Editing an antibody against a TfoX-like protein

The target is a TfoX-like protein from Gammaproteobacteria, possibly just one domain of it. Its site spans several helices and their connecting loops, where the binder, an antibody Fv, meets charged and nonpolar residues.

Target: MTDHRLIDLPNIGAYSAHELERVDIVTAHDLRQLGAVQAFHRVWFHAERKPTENLLWALAGALDGRHWKSYDYHEKQALLNALEAHRKAQTLHDELQA

Starting Fv: VH: EVQLVESGGGLVQPGKSLKLSCEASGFTFSNSSMHWVRQAPGRGLESVAYIFGLSGSSKYADAVKGRFTVSRDNAKNLLFLQMNILKSEDTAMYYCARLSGLHSYWGQGTMVTVSS VL: DIQMTQSPSSLPASLGDRVTINCQASQDINRYLNWYQQKPGKAPKLLIYYADRLADGVPSRFSGSGSGRDSSFTISSLESEDIGSYYCQQLTSGLKTFGPGTKLEIK

Predicted complex (target, then binder):
């Protein structure tokens, strides 16, 4: 089964697709499997130049099928809260592996 | 495989209420925004409601605002549409849908008939 | 709500014809527009996404174009299985509105 490229998704241009590919998020399927929050965190963690939250909205919109500027305050807060929860869970996981 | 199965349709009198359900499987429901779309007999498709995947944020078509409420139970993979103060104009096939930019998944629909 | 219009509302055509359906939005929707086919008694099927991209398993005779407020959908050579209704849909926000539809029939 051939999966769609990241550039084939809405909200995702060449620059964002390249940033994602650099962290092994290569296809639309890869992005869907991770979800927007985990994908954003991976890019952020490994980037020399940290992405803005606009990338988080863009990734969410690519999966949700809506323009990234269309998210309201409460939806953005839900995404940010999920990002924080992911960071806390990752830190706890790393500590338990140590 | 993605599956969406609607239930709860039927014949109901004007002014009464009905609650539709949709059971989802084959994808991460809690990360997915969901939609209700209806189609009156012989008519076109009409978006009814949208609910965001991570919170209870929802949007409604003008024709149903104040009468319909979309909700979800992420633990049970269930989407709901509470329809109050039903009118004959609400007679339609109601589809549960997951509408992303690249994919769309639809149930088979559940028929709602509002008649005196 | 963003209003969507489609033309024509009914389209009689012969097998082998090139068929074009137009869609207009009440405001700029960029390329956030999908095209669906619906056969009688069935749920809609996605054909084109993001204005001009072909969905999985969709034959190459289907295509889309446009941006902003104006978009079009084309079948390059009509086949008998293409009979049905066609809808455009805007996707700029959460509530995704459809055009009124075009019924494609054999002439």
């Amino acid at each position: 089964m051939t999966d769609h490229r990241l550039i084939d998704l809405p909200n995702i241009g060449a620059y964002s697709a390249h940033e994602l590919e650099r962290v092994d998020i290569v296809t639309a399927h890869d992005l869907r499997q991770l979800g927007a929050v985990q994908a954003f965190h991976r890019v952020w963690f490994h980037a020399e130049r940290k992405p803005t939250e606009n990338l988080l909205w863009a990734l969410a919109g690519a999966l949700d099928g809506r323009h990234w500027k269309s998210y309201d305050y409460h939806e953005k807060q839900a995404l940010l809260n999920a990002l924080e929860a992911h960071r806390k869970a990752q830190t706890l996981h790393d500590e338990l592996q140590a | 495989e993605v599956q969406l199965v609607e239930s709860g349709g039927g014949l109901v009198q004007p002014g009464k209420s009905l609650k539709l359900s949709c059971e989802a499987s084959g994808f991460t429901f809690s990360n997915s925004s969901m939609h209700w779309v209806r189609q009156a007999p012989g008519r076109g498709l009409e978006s009814v409601a949208y609910i965001f995947g991570l919170s209870g944020s929802s949007k409604y078509a003008d024709a149903v605002k104040g009468r319909f409420t979309v909700s979800r139970d992420n633990a049970k993979n269930l989407l709901f549409l509470q329809m109050n103060i039903l009118k004959s104009e609400d007679t339609a096939m109601y589809y549960c849908a997951r509408l992303s930019g690249l994919h769309s998944y639809w149930g088979q629909g559940t028929m709602v008939t509002v008649s005196s | 709500d963003i209003q969507m219009t489609q033309s024509p509302s009914s389209l009689p055509a012969s097998l082998g014809d090139r068929v074009t359906i137009n869609c207009q939005a009440s405001q700029d929707i960029n390329r956030y527009l999908n095209w669906y086919q619906q056969k009688p008694g069935k749920a809609p099927k996605l054909l084109i996404y993001y204005a001009d991209r072909l969905a999985d398993g969709v034959p190459s005779r289907f295509s889309g174009s446009g941006s902003g407020r104006d978009s079009s959908f084309t079948i390059s050579s009509l086949e008998s299985e293409d009979i049905g209704s066609y809808y455009c849909q805007q996707l700029t926000s959460g509530l995704k509105t459809f055009g009124p539809g075009t019924k494609l029939e054999i002439k």

All structures and binding effects here come from computation, not experiment. Numbering runs sequentially along each chain, without an antibody scheme. Antibody residues are labelled heavy-chain or light-chain; unlabelled ones are the target's. Each variant is made from, and compared with, the best design so far, called the template.

1. What does heavy-chain F52N do to a CDR-H2 ring resting against the target's Y71, E75 and L79? Prediction: affinity falls. Asparagine only grazes the target, and probably offers this patch too little nonpolar surface.

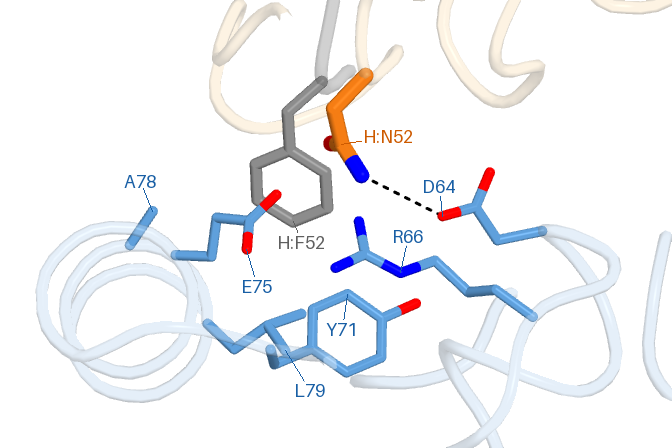
Heavy-chain F52N near Y71, E75 and L79, with the old side chain gray, the new one orange and target residues blue. Each close-up shows one of several predicted models, with close polar atoms joined by dashes; the text follows the consensus of the predictions, so the two can differ.

2. How does light-chain Y32Q fare in CDR-L1, where tyrosine touches P10 and H67 and hydrogen-bonds to N11? Prediction: affinity holds about level, and the template stays. Glutamine still touches P10 and bonds to the H67 backbone, perhaps offsetting the lost N11 bond.

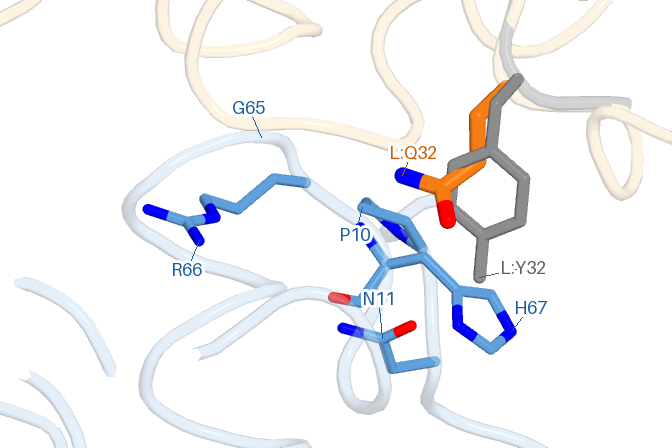
Light-chain Y32Q near P10, N11 and H67.

3. What about heavy-chain S33R+G101R? The CDR-H1 serine hydrogen-bonds to D64; the CDR-H3 glycine skims P10 and G65. Prediction: a large loss. No reliable binding arrangement emerges. Either arginine may be too bulky for its space.

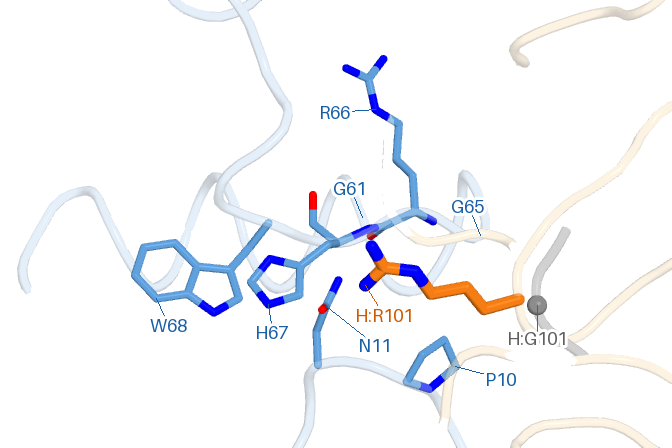
Heavy-chain G101R, overlaid on the template's pose, near P10 and G65.

4. What follows from heavy-chain F52V + light-chain Y49R? The phenylalanine meets Y71, E75 and L79; the framework tyrosine touches D8 and bonds to H4. Prediction: affinity drops. Arginine bonds to the D8 backbone, but valine scarcely reaches E75, so thinner packing may contribute.

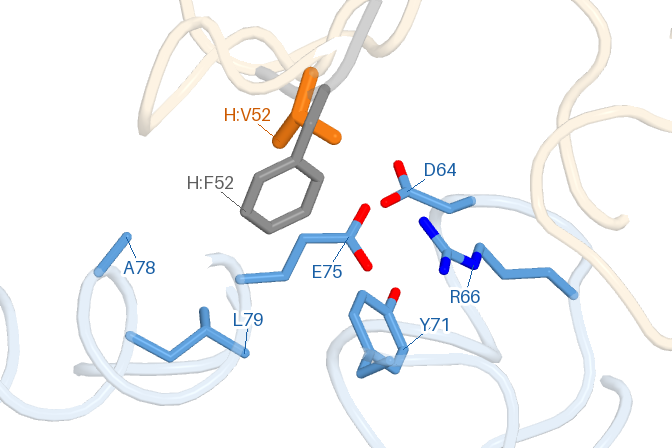
Heavy-chain F52V near Y71, E75 and L79.

5. How does heavy-chain S100E + light-chain Y49H compare? The CDR-H3 serine brushes L63, D64 and G65; the tyrosine contacts H4 and D8. Prediction: affinity rises, and this becomes the template. Histidine only grazes D8, while glutamate forms a salt bridge with R32, which also lies near the positive heavy-chain R98. Better charge matching is plausible, though neither edit is tested alone.

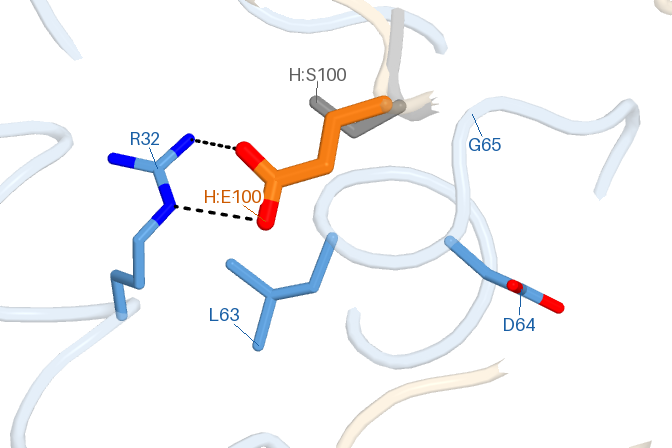
Heavy-chain S100E near R32, L63 and D64.

6. What happens with heavy-chain F52V + light-chain R53S? The ring lies against Y71, E75 and L79; the CDR-L2 arginine bonds to the I7 backbone. Prediction: affinity falls sharply. Neither replacement keeps a stable contact, and heavy-chain L54 leaves A78 and L79. Both side chains may be too short.

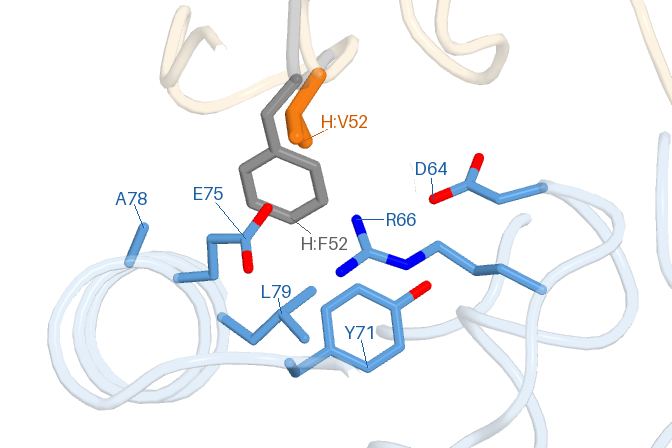
Heavy-chain F52V near Y71, E75 and L79.

7. What does heavy-chain L54F change in CDR-H2, where leucine touches A78 and L79? Prediction: a gain, carried into the template. Phenylalanine keeps both contacts and adds V37 and A82, apparently covering this hydrophobic patch more fully. Elsewhere, heavy-chain G101 bonds to the L63 backbone and heavy-chain Y105 to R32.

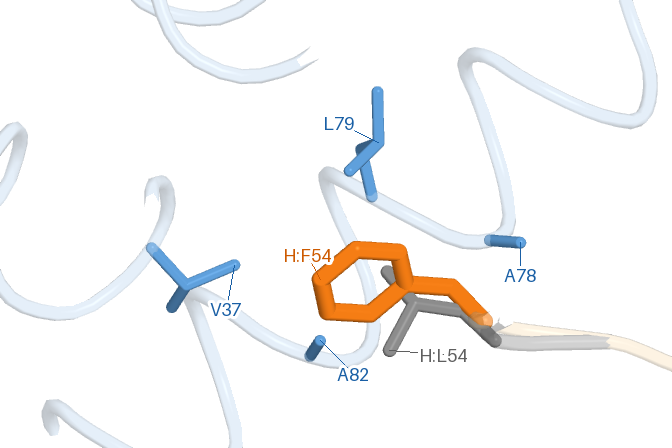
Heavy-chain L54F near V37, A78, L79 and A82.

8. What of heavy-chain F52Y + light-chain Y32G+T92S+S93G? In order, the old residues meet Y71, E75 and L79; P10, N11, R66 and H67; H67 and S70; and, faintly, R66 and S70. Prediction: a large loss. The new tyrosine keeps only E75, light-chain G32 loses steady contact, and light-chain S92 drops the H67 backbone bond. Stripping the light-chain ring is one likely cause.

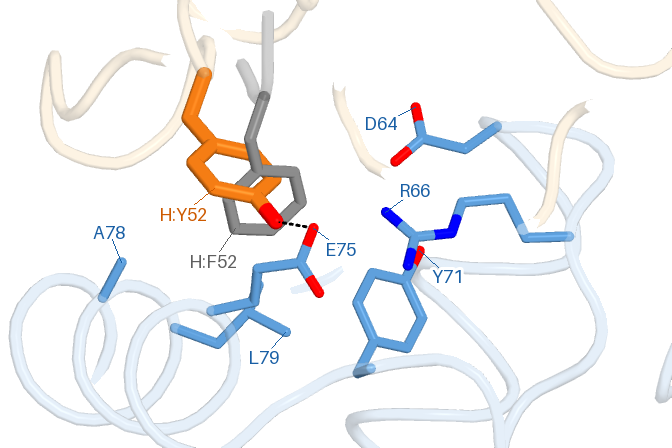
Heavy-chain F52Y near Y71, E75 and L79.

9. Where does heavy-chain Y50F+S57D+Y105W + light-chain T92S lead? Heavy-chain Y50 bonds to D64 and R66, heavy-chain S57 skims E75, and heavy-chain Y105 bonds to R32; the threonine's backbone bonds to H67 and S70. Prediction: affinity declines. All those hydrogen bonds vanish, probably in part because both tyrosine hydroxyls are gone.

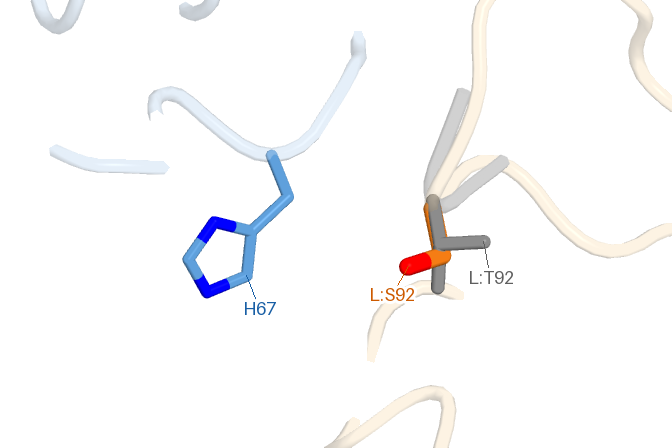
Light-chain T92S near H67.

10. How does heavy-chain F52I treat the ring's contacts with Y71, E75 and L79? Prediction: affinity falls. Isoleucine keeps them all, so they don't explain the result. Heavy-chain S33 and Y50 lose their bonds to D64, hinting that the branched side chain shifts the fit.

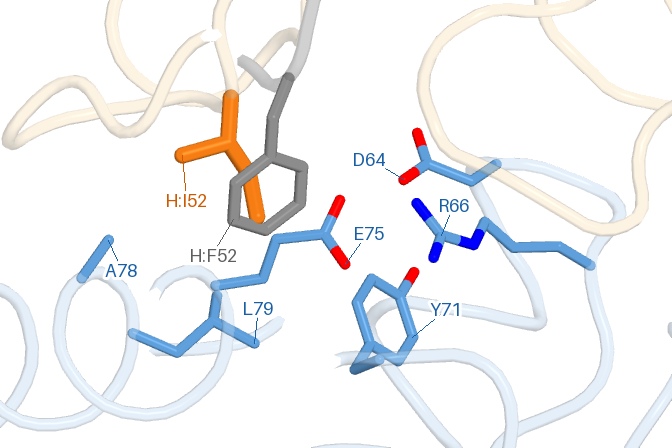
Heavy-chain F52I near Y71, E75 and L79.

11. What comes of heavy-chain F54P + light-chain G94L? The ring covers V37, A78, L79 and A82; the CDR-L3 glycine brushes R66. Prediction: a steep loss. The complex has no dependable modelled arrangement. Proline removes the aromatic surface, and either edit could distort its loop.

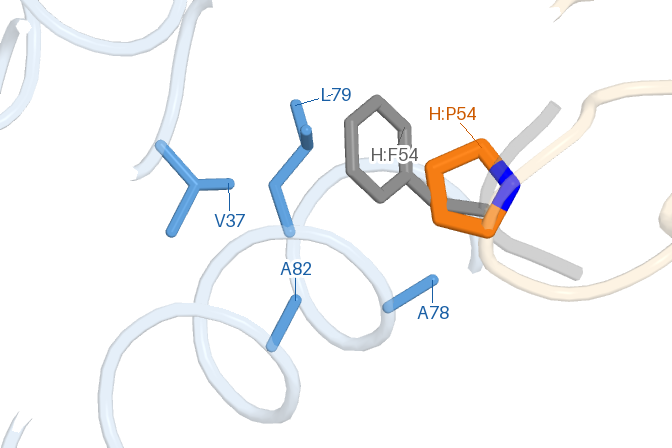
Heavy-chain F54P, overlaid on the template's pose, near V37, A78, L79 and A82.

12. And heavy-chain F54I+G101L, replacing that same ring and the glycine bonded to the L63 backbone? Prediction: affinity falls a long way. Isoleucine misses V37 and A82, while leucine touches P10 but loses the backbone bond. Reduced coverage and a crowded CDR-H3 may both contribute.

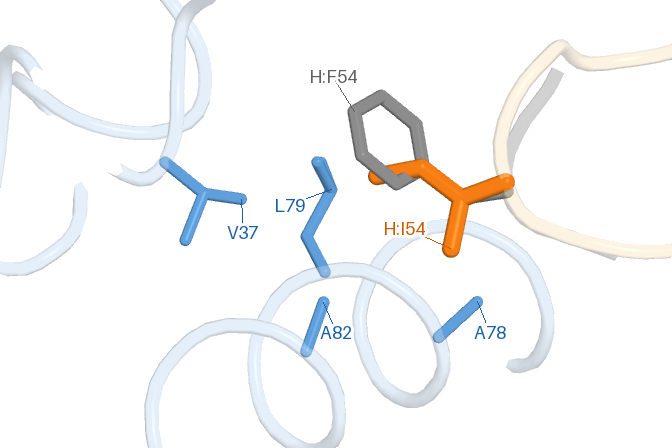
Heavy-chain F54I near V37, A78, L79 and A82.

13. How does heavy-chain E100R + light-chain H49Y+G94S+K96R do? Glutamate pairs with R32, histidine touches D8, glycine skims R66, and lysine meets G65 and the D64 backbone. Prediction: a large loss. Tyrosine bonds to H4 and serine to R66, but heavy-chain R100 sits near R32 and light-chain R96 near R66. Repulsion replacing the salt bridge is a likely factor.

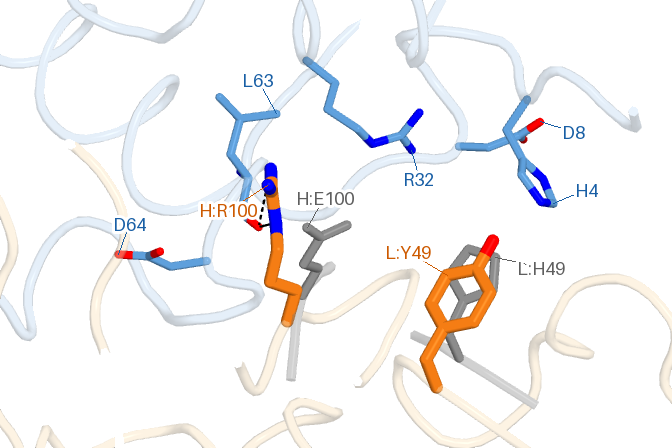
Heavy-chain E100R and light-chain H49Y near H4, D8 and R32.

14. What results from heavy-chain F52L + light-chain Y32F+L91S+K96R? The phenylalanine meets Y71, E75 and L79; the tyrosine P10, N11, R66 and H67; the leucine G65; and the lysine D64 and G65. Prediction: affinity rises, and all these edits enter the template. Light-chain F32 trades the N11 bond for contact with G65, light-chain S91 bonds to the G65 backbone, and light-chain R96 keeps the D64 backbone bond. Heavy-chain L52 retains only E75. A closer fit around G65 may be responsible, but no edit is isolated.

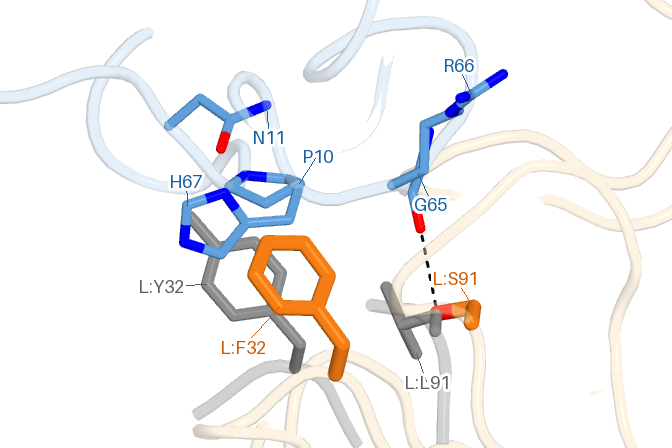
Light-chain Y32F+L91S near P10, N11, G65 and H67.

15. What about heavy-chain S57D + light-chain S91L, whose serines respectively touch E75 and bond to the G65 backbone? Prediction: a loss. Aspartate lies against H74 and E75, close to the negative D72, and leucine touches G65 without bonding. Repulsion, the missing bond or both could be at fault.

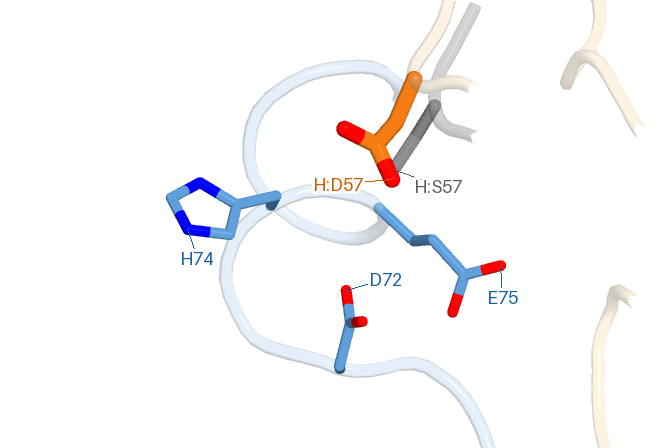
Heavy-chain S57D near D72, H74 and E75.

16. How does heavy-chain Y50H+S55R+E100R + light-chain H49R fare? Tyrosine bonds to D64 and R66, serine grazes A78, glutamate pairs with R32, and histidine brushes D8. Prediction: affinity drops steeply. Light-chain R49 bonds to the D8 backbone, but heavy-chain H50 loses the tyrosine's bonds and heavy-chain R55 finds no steady partner. Heavy-chain R100 again faces R32, probably repelling it.

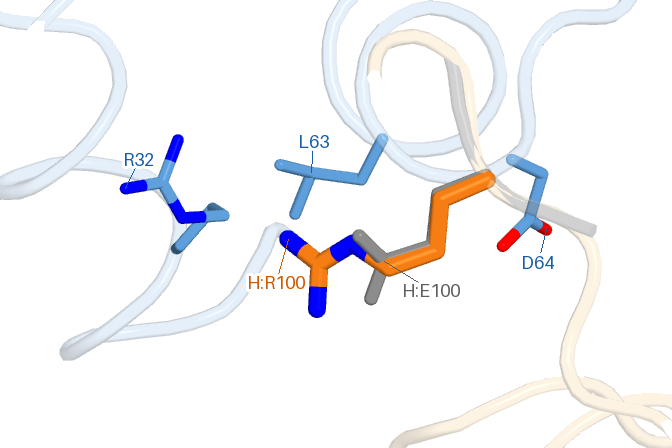
Heavy-chain E100R near R32, L63 and D64.

17. What happens with heavy-chain Y50L+S57P + light-chain S91T+G94K? In order, the old residues bond to D64 and R66, touch E75, bond to G65, and skim R66. Prediction: affinity falls. Lysine forms a salt bridge with D72, proline touches H74 and E75, and threonine bonds backbone to backbone with H67. These apparently cannot make up for the bonds lost to D64, G65 and R66.

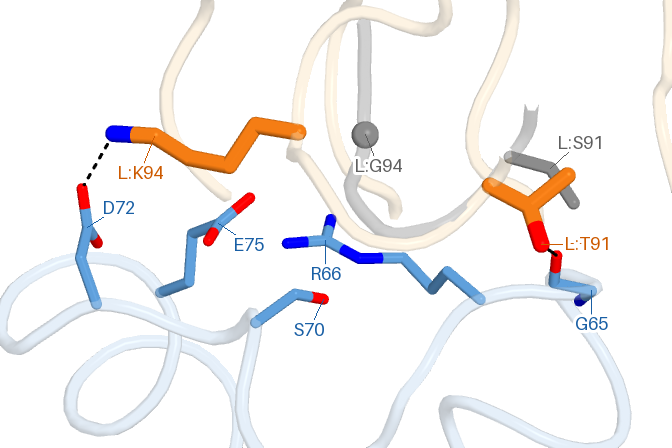
Light-chain S91T+G94K near G65, R66, D72 and E75.

18. What does heavy-chain Y105K do in CDR-H3, where tyrosine hydrogen-bonds to R32? Prediction: a loss. Lysine makes no lasting contact, and the heavy-chain G101 bond to L63 disappears. A positive side chain that cannot accept a hydrogen bond probably suits R32 poorly.

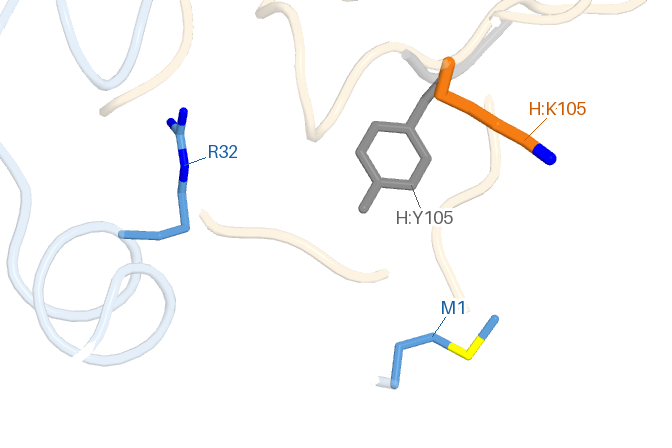
Heavy-chain Y105K near M1 and R32.

The best design is variant 14, carrying heavy-chain F52L+L54F+S100E and light-chain Y32F+Y49H+L91S+K96R. Its predicted affinity is far above the start's, and its interface is modelled with confidence.

Final Fv: VH: EVQLVESGGGLVQPGKSLKLSCEASGFTFSNSSMHWVRQAPGRGLESVAYILGFSGSSKYADAVKGRFTVSRDNAKNLLFLQMNILKSEDTAMYYCARLEGLHSYWGQGTMVTVSS VL: DIQMTQSPSSLPASLGDRVTINCQASQDINRFLNWYQQKPGKAPKLLIHYADRLADGVPSRFSGSGSGRDSSFTISSLESEDIGSYYCQQSTSGLRTFGPGTKLEIK

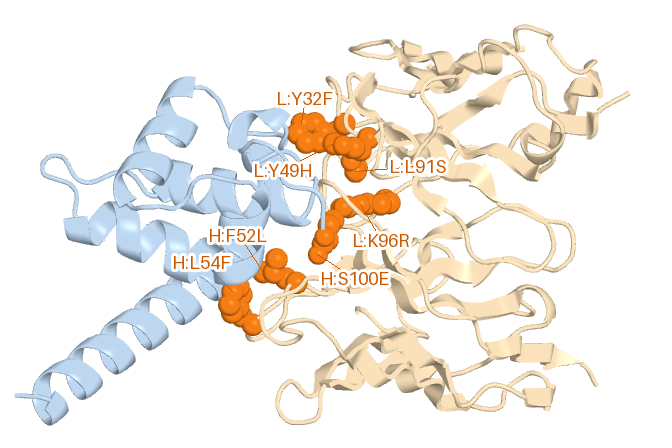
The final complex, with the target pale blue, the antibody pale orange and side chains that differ from the start as orange spheres.

So what does this target want? The predictions favor phenylalanine at heavy-chain 54 over the hydrophobic V37, L79 and A82, the only gain traced to a single edit. Around R32, they favor glutamate at heavy-chain 100 and tyrosine at heavy-chain 105.

Along D64 to H67, they favor hydrogen bonding: tyrosine at heavy-chain 50, serine at heavy-chain 33 and light-chain 91, and threonine at light-chain 92, with glycine at heavy-chain 101 reaching the neighboring L63 backbone. Most of this evidence comes from combined edits. Light-chain 32 accepts a ring or glutamine against P10 and H67, and light-chain R53 is worth keeping beside D8. Heavy-chain 52 seems sensitive to shape: phenylalanine and leucine appear in templates, while asparagine and isoleucine each lower predicted affinity.

The predictions argue against positive side chains facing R32, aspartate near D72 and E75, bulk at heavy-chain 101, and smaller side chains at heavy-chain 54.